Q: What is the target?

A: It is a DUF3558 family protein from Rhodococcus, possibly just one domain.

Q: Here is its sequence: MLRRPRGVRSTTRSRGEPPRPVPPPLFDPCTLPDEALHAIGVDPATESPDFMGVQSEGWEVCGWEADWFYVTVFTSDVTVEEFRTRPRTTDFRPVEVGNREAWTFRSTADSQRGLCDLVYPSSQGTVLIRAGAQGTELMSKDGMREDPCVIAVRAATTLDPYVPE

The starting minibinder has 64 residues: NEELKEIIRILRKFLEFFEGELDYLKEMVASSGGKDPEAEAQVEKLERIYKAGMELLEKLEKEA

In silico complex, binder last:
């Protein structure tokens, strides 16, 4: 007798408190395809697997640049509620990204209002998408070419098919 | 002298941008996962770079 019964699911969903579940791995945003990156207007050749030169076991991160803005994607175990309740979080607003409920927000530490974050939960970690102006755009007296929150929503919507549920 | 003034303006704006990004990084390092000494050490290095940039800005402002 060498065959396992077909109708038996060997995995049990968490219905009680399992002693030691293995955490799912975080989604690695550096696996996003070049086609999707081009569609949001960033250059895949600028790919950087860190933020400000920093990596951590607490998150996966990837960033890309355009001529006047950048996009960075994090995945982590920081919950949406944790982002919402940080002292510096402001302007926390719901948006739709594909079939996902998501939120945009800013930081009171961003005095130039050059950044906007978009966040939503996924099966492989909380996804945060940061859109930000490049340094030279921050020097402009007339403000930015496009609202970073508009860039963040467009980026998230374009990337949505490639990000885990 | 006009060129120096423009360099000072550009450096000041960049340092303000860098400070904002560094503050976000510090929050992420503090919040995600357990202790990560390597990430904490890199944040401290970035803080030293920021301080050095501010000292350079101050020196240039004295020469203007």
């Amino acid at each position: 007798m060498l065959r396992r019964p077909r109708g038996v699911r060997s995995t049990t969903r968490s219905r009680g408190e399992p002693p030691r579940p293995v955490p799912p791995p975080l989604f690695d945003p550096c696996t996003l395809p070049d086609e999707a990156l081009h569609a949001i207007g960033v250059d895949p050749a600028t790919e950087s697997p860190d933020f400000m030169g920093v990596q951590s076991e607490g998150w996966e991160v990837c960033g890309w640049e355009a001529d006047w803005f950048y996009v960075t994607v994090f995945t982590s175990d920081v919950t949406v509620e944790e982002f919402r309740t940080r002292p510096r979080t402001t302007d926390f607003r719901p948006v739709e990204v594909g079939n996902r409920e998501a939120w945009t927000f800013r930081s009171t530490a961003d005095s130039q209002r050059g950044l906007c974050d978009l966040v939503y939960p996924s099966s492989q970690g909380t996804v945060l998408i940061r859109a930000g102006a490049q340094g030279t755009e921050l020097m402009s007296k007339d403000g930015m070419r496009e609202d970073p929150c508009v860039i963040a929503v467009r980026a998230a919507t374009t990337l949505d098919p490639y990000v885990p549920e | 002298n006009e060129e120096l003034k423009e360099i000072i303006r550009i450096l000041r704006k960049f340092l303000e941008f860098f400070e904002g990004e560094l503050d976000y990084l510090k929050e992420m390092v503090a919040s995600s996962g357990g202790k990560d000494p390597e990430a904490e050490a890199q944040v401290e290095k970035l803080e030293r770079i920021y301080k050095a940039g501010m000292e350079l800005l101050e020196k240039l402002e004295k020469e203007a």

What is the site like?

A: The target offers strand residues Trp59, Tyr70, Phe74 and Arg130, alongside loops carrying Phe51, Met52, Val54, Arg86 and Arg88. All structures and outcomes here are computed predictions, untested by experiment. Mutated residues always belong to the binder, and the partners they touch to the target.

Q: Ser32 rests on Gly58, Ala39 grazes Ser56, and Gln42 meets Val54. Does Ser32Tyr/Ala39Gln/Gln42Trp bind better or worse than the start?

A: Worse, by prediction. No reliable pose emerges, so none of these larger side chains can be singled out.

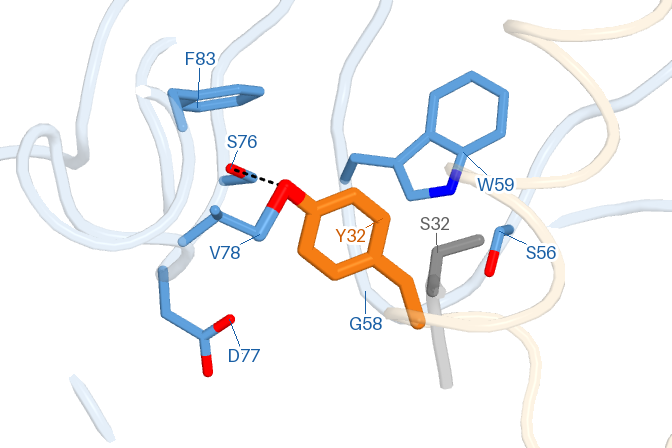
Ser32Tyr, with the old side chain gray, the new orange, and target residues including Gly58 and Trp59 blue. Dashes in these pictures mark polar contacts in a single prediction; the text follows the consensus of the predictions, so the two can differ.

Q: Lys13 brushes Gln112, Asp36 hydrogen-bonds to Ser56 and the Glu57 backbone, and Ala39 grazes Ser56. Is Lys13Ser/Asp36Leu/Ala39Leu a gain, a loss or neutral?

A: A predicted loss. Ser13 hydrogen-bonds to Gln112 and Leu39 meets Ser56 and Trp59, but leucine cannot replace Asp36's hydrogen bonds, which may outweigh those additions.

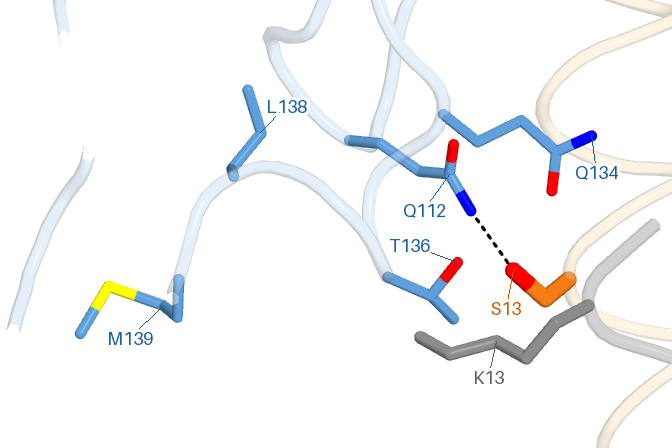
Lys13Ser near target Gln112 and Leu138.

Q: Leu22, in the first helix, only skims Met52. Does Leu22Phe weaken the hold?

A: Yes, the predicted hold is much weaker. There is no dependable pose to explain why, though the ring may fit poorly.

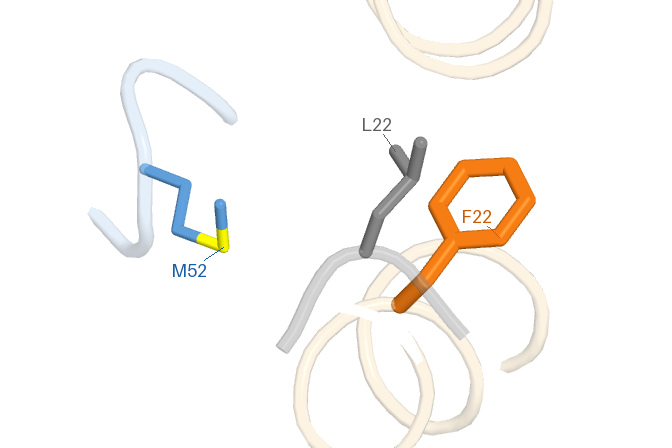
Leu22Phe beside target Met52.

Q: Asp23 pairs with Arg88, Leu25 nestles among Phe51, Met52, Val54 and Trp59, and Asp36 bonds to Ser56. How would you characterise Asp23His/Leu25Phe/Asp36Tyr?

A: Very unfavourable in the model, with placement uncertain. Lost polar contacts or a crowded hydrophobic patch could each contribute.

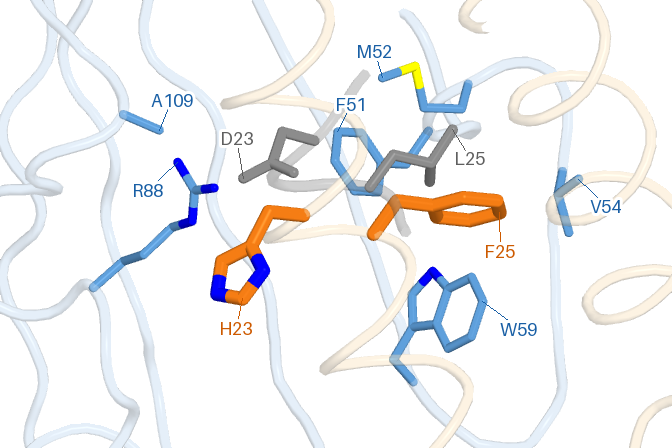
Leu25Phe and Asp23His with target Phe51, Trp59 and Arg88.

Q: Glu16, in the first helix, hardly reaches Gln112. Is Glu16Phe better or worse?

A: Predicted binding is worse. The variant finds no clear pose, and that faint original contact does not explain the decline.

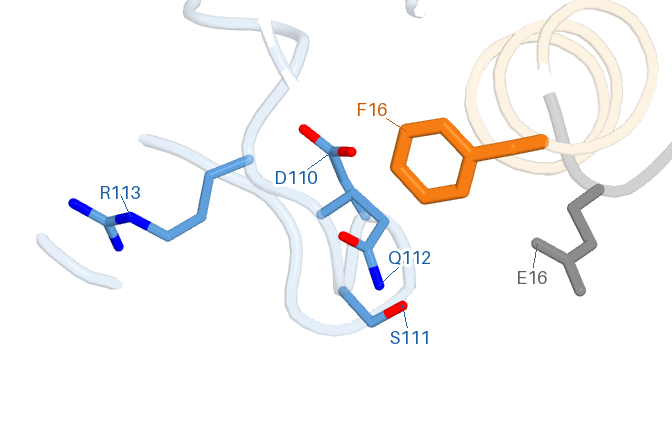
Glu16Phe near target Ser111 and Gln112.

Q: Met28, late in that helix, lies against Trp59 and Phe83. Gain, loss or neutral for Met28His?

A: A large computed loss, without a trustworthy pose. Polar histidine may suit this greasy surface poorly.

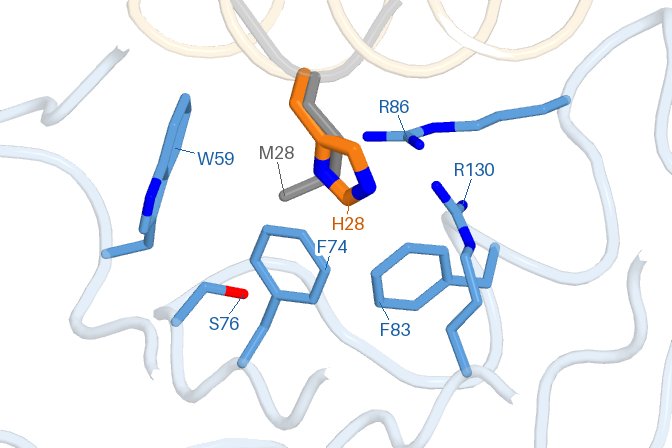
Met28His with target Trp59 and Phe83.

Q: Does Met28Val, at that same aromatic contact, loosen the hold?

A: Yes, the expected hold drops sharply, and placement is again unresolved. Hydrophobicity alone seems insufficient: valine is short, branched and less comfortable in helices.

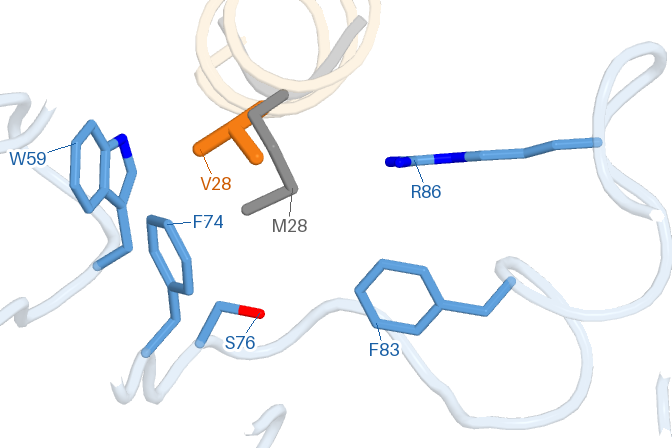
Met28Val with target Trp59, Phe74 and Phe83.

Q: Lys13 and Ala39 make glancing contacts, while Asp23 meets Arg88 and Ala109. What is the effect of Lys13Ile/Asp23Trp/Ala39Leu?

A: Unfavourable: modelled binding suffers greatly. With several changes and no reliable geometry, the cause stays open.

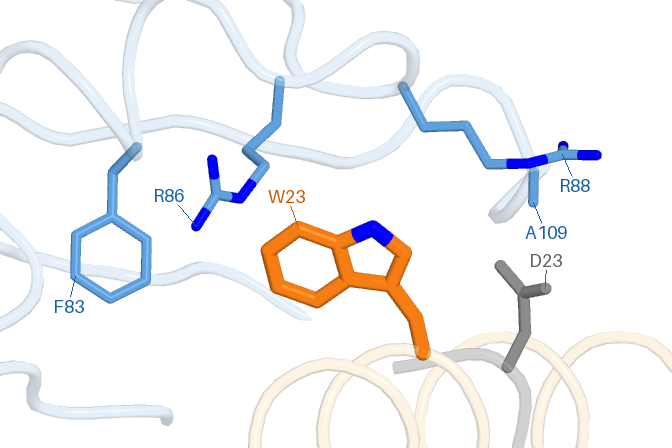
Asp23Trp near target Arg86, Arg88 and Ala109.

Q: Arg9 has no steady partner, Phe17 leans on Tyr70, and Glu21 bonds to Tyr70 and Arg130. Is Arg9Lys/Phe17Ile/Glu21Lys better or worse?

A: Far worse, as predicted binding goes. The pose is uncertain, but placing a positive charge beside Arg130 plausibly turns attraction into repulsion.

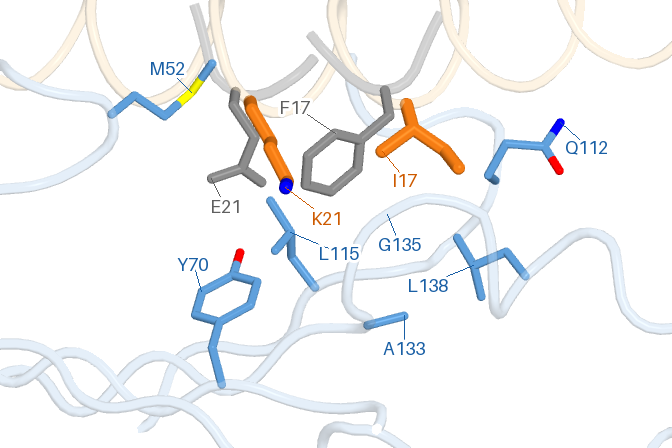
Glu21Lys and Phe17Ile with target Met52 and Tyr70.

Q: Phe17 touches Tyr70, Ser32 touches Gly58, and second-helix Leu46 covers Met52. How would you label Phe17Tyr/Ser32Asn/Leu46Ala?

A: A predicted loss, with no settled pose. Alanine may leave Met52 less covered, though its effect is not isolated.

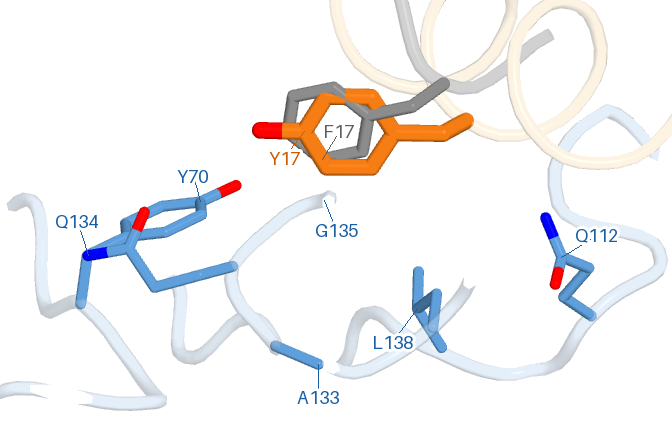
Phe17Tyr near target Tyr70 and Leu138.

Q: Lys13 skims Gln112 and Leu138, Tyr24 contacts Phe51, Phe74 and Arg130, and loop residue Gly34 lacks a steady partner. Does Lys13Ala/Tyr24Met/Gly34Thr reduce the hold?

A: No, the predicted hold becomes much firmer, making this the running best. The pose shifts: Met24 keeps those partners and adds Trp59 and Leu128, Ala13 meets Gly135, and Thr34 hydrogen-bonds to Glu57. Binder Glu19 gains a salt bridge to Arg88, while binder Met28 leaves Phe83. Flexible methionine may settle where a rigid ring cannot.

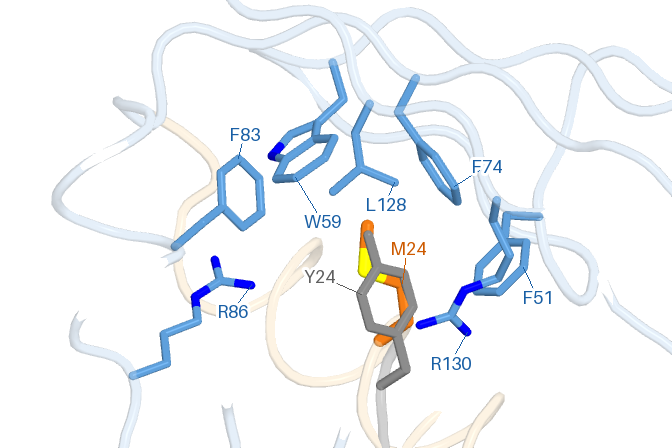
Tyr24Met among target Phe51, Trp59, Phe74 and Leu128.

Q: In that design, Glu3 has no steady contact, Gly20's backbone bonds to Arg130, and Met28 lies against Phe51, Val54, Trp59 and neighbours. Characterise Glu3Ile/Gly20Ala/Met28Tyr.

A: Unfavourable: computed binding suffers. Tyr28 adds Gln55 and Val61, but the backbone bonds to Arg130 and Trp59 disappear. Broader contact apparently need not mean a better fit.

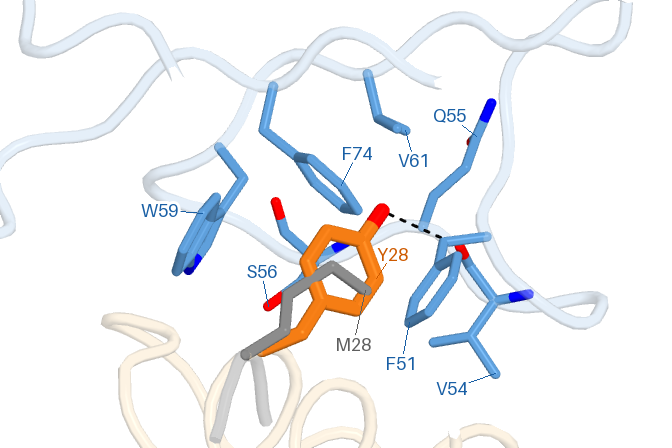
Met28Tyr with target Val54, Ser56 and Trp59.

Q: Glu21 bonds to Tyr70 and Arg130, Met24 sits among the target's aromatics, and Gln42 bonds to Met52's backbone. Better or worse with Glu21Ala/Met24Leu/Gln42Ile?

A: Worse in the prediction. Those polar bonds vanish, and Leu24 misses Trp59. Either loss could matter.

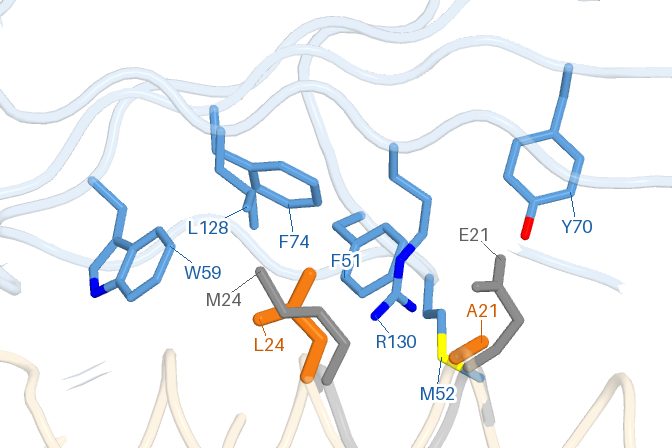
Met24Leu and Glu21Ala with target Trp59, Tyr70 and Arg130.

Q: Phe17 contacts Tyr70, Ala133 and Gln134, Asp23 pairs with Arg88, and Ser32 bonds to Glu57's backbone. Which label fits Phe17Gly/Asp23Trp/Ser32Tyr?

A: A large predicted loss. Trp23 and Tyr32 trade polar bonds for packing, Gly17 has no steady partner, and binder Gly20 loses its Arg130 bond. Glycine may both leave a gap and loosen the helix.

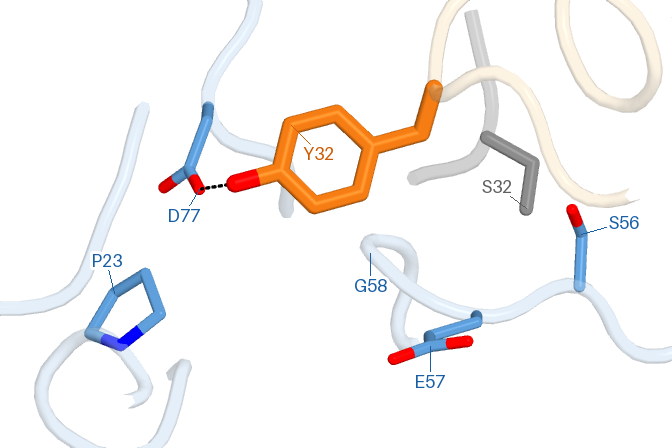
Ser32Tyr near target Glu57, Gly58 and Asp77.

Q: Glu19 pairs with Arg88 and touches Ala109. Does Glu19Asp weaken the hold?

A: No, the modelled hold is about unchanged, and Glu19 stays. The shorter acid loses Ala109 but keeps the salt bridge, which may be the more useful contact.

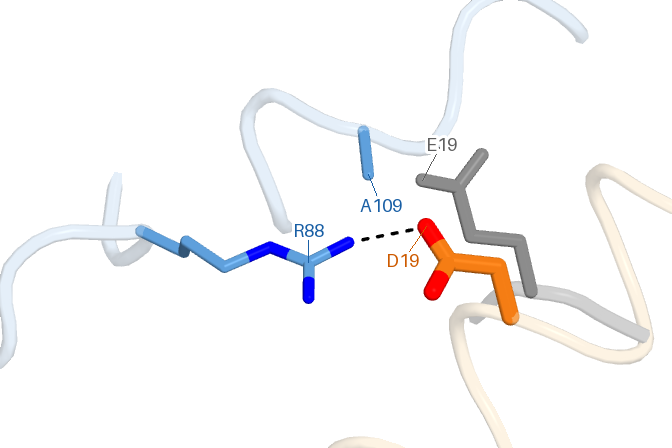
Glu19Asp beside target Arg88 and Ala109.

Q: Met24 contacts Phe51, Trp59, Phe74, Leu128 and Arg130. What is the effect of reverting it with Met24Tyr?

A: Strongly unfavourable for predicted binding, and no convincing pose remains. This single change shows that the running best depends on Met24, probably because tyrosine is too bulky for this arrangement.

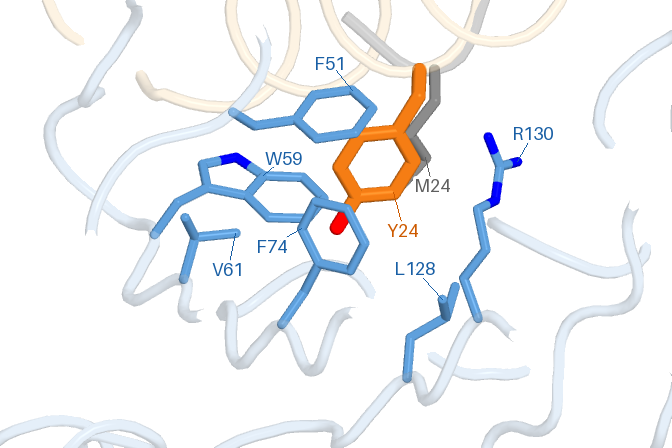
Met24Tyr laid onto the earlier design's pose, with target Phe51, Trp59 and Phe74.

Q: Glu27, in the first helix, forms a salt bridge with Arg86. Is Glu27Phe better or worse than the running best?

A: Better by prediction, so it carries forward. Phe27 lies against Trp59, Val78, Phe83 and Arg86. Covering this largely hydrophobic patch seems to outweigh losing both that salt bridge and binder Asp23's bridge to Arg88.

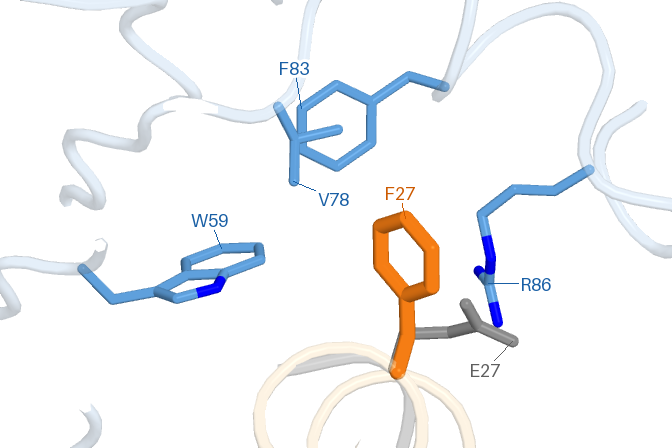
Glu27Phe among target Trp59, Val78, Phe83 and Arg86.

Q: Arg9 bonds to Met139's backbone, Gly20 bonds to Arg130, and Met28 touches Phe51, Val54, Ser56 and Trp59. Is Arg9Glu/Gly20Ala/Met28Phe a gain, a loss or neutral?

A: Neutral in the model, and not kept. Both bonds go, while Phe28 adds Gln55, Val61 and Phe74. The gains and losses may cancel.

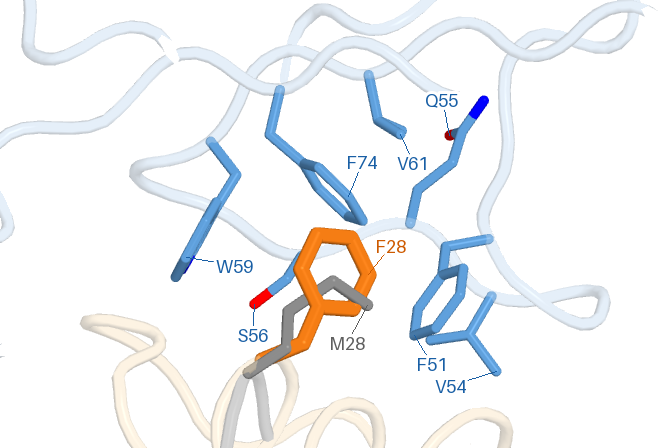
Met28Phe with target Phe51, Trp59 and Val61.

Q: Arg12 grazes Gln112, Leu22 grazes Met52, and Asp23 now pairs with Arg86. Does Arg12Asn/Leu22Met/Asp23Trp reduce the hold?

A: No, the expected hold is similar, and the running best stands. Asn12 and Met22 remain marginal, while Trp23 rests on Arg86, Pro87 and Arg88, perhaps compensating for the salt bridge.

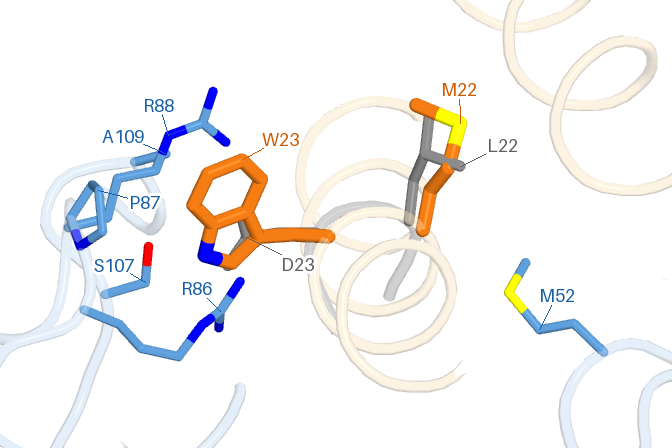
Asp23Trp and Leu22Met with target Met52, Arg86 and Arg88.

Q: Which design is best overall?

A: The one carrying Lys13Ala/Tyr24Met/Glu27Phe/Gly34Thr, which has a confidently modelled interface and is predicted to bind far better than the start: NEELKEIIRILRAFLEFFEGELDMLKFMVASSGTKDPEAEAQVEKLERIYKAGMELLEKLEKEA

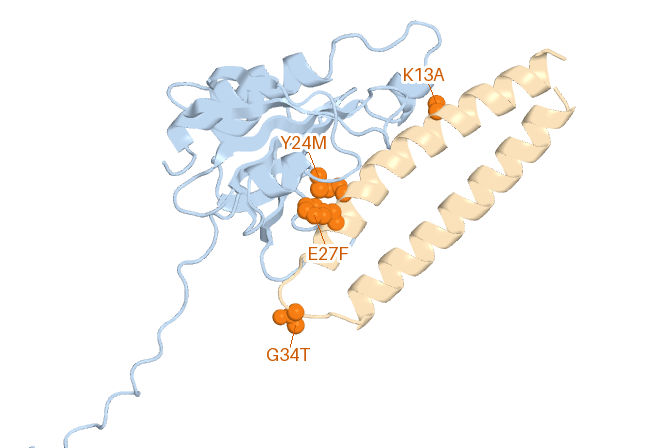
The final complex, with the target pale blue, the binder pale orange, and side chains that differ from the start as orange spheres.

Q: What does this target want from a binder?

A: The predictions favour a hydrophobic helix face. The clearest evidence is for flexible Met24 against target Phe51, Phe74 and Leu128, and aromatic Phe27 against target Trp59, Val78 and Phe83. Binder Phe17, Phe18, Leu25, Met28 and Leu46 extend that surface, with position 28 apparently preferring a large nonpolar side chain.

Around it, the favoured design pairs binder Glu21 with Tyr70 and Arg130, an acid at binder position 19 with Arg88, and binder Thr34 with Glu57, although their separate contributions are unproven.

The predictions argue against tyrosine at binder position 24 and, on the starting design, against histidine or valine at 28 and phenylalanine at 16 or 22. Combinations that remove the binder's Glu21 charge or replace its Phe17 also fare poorly.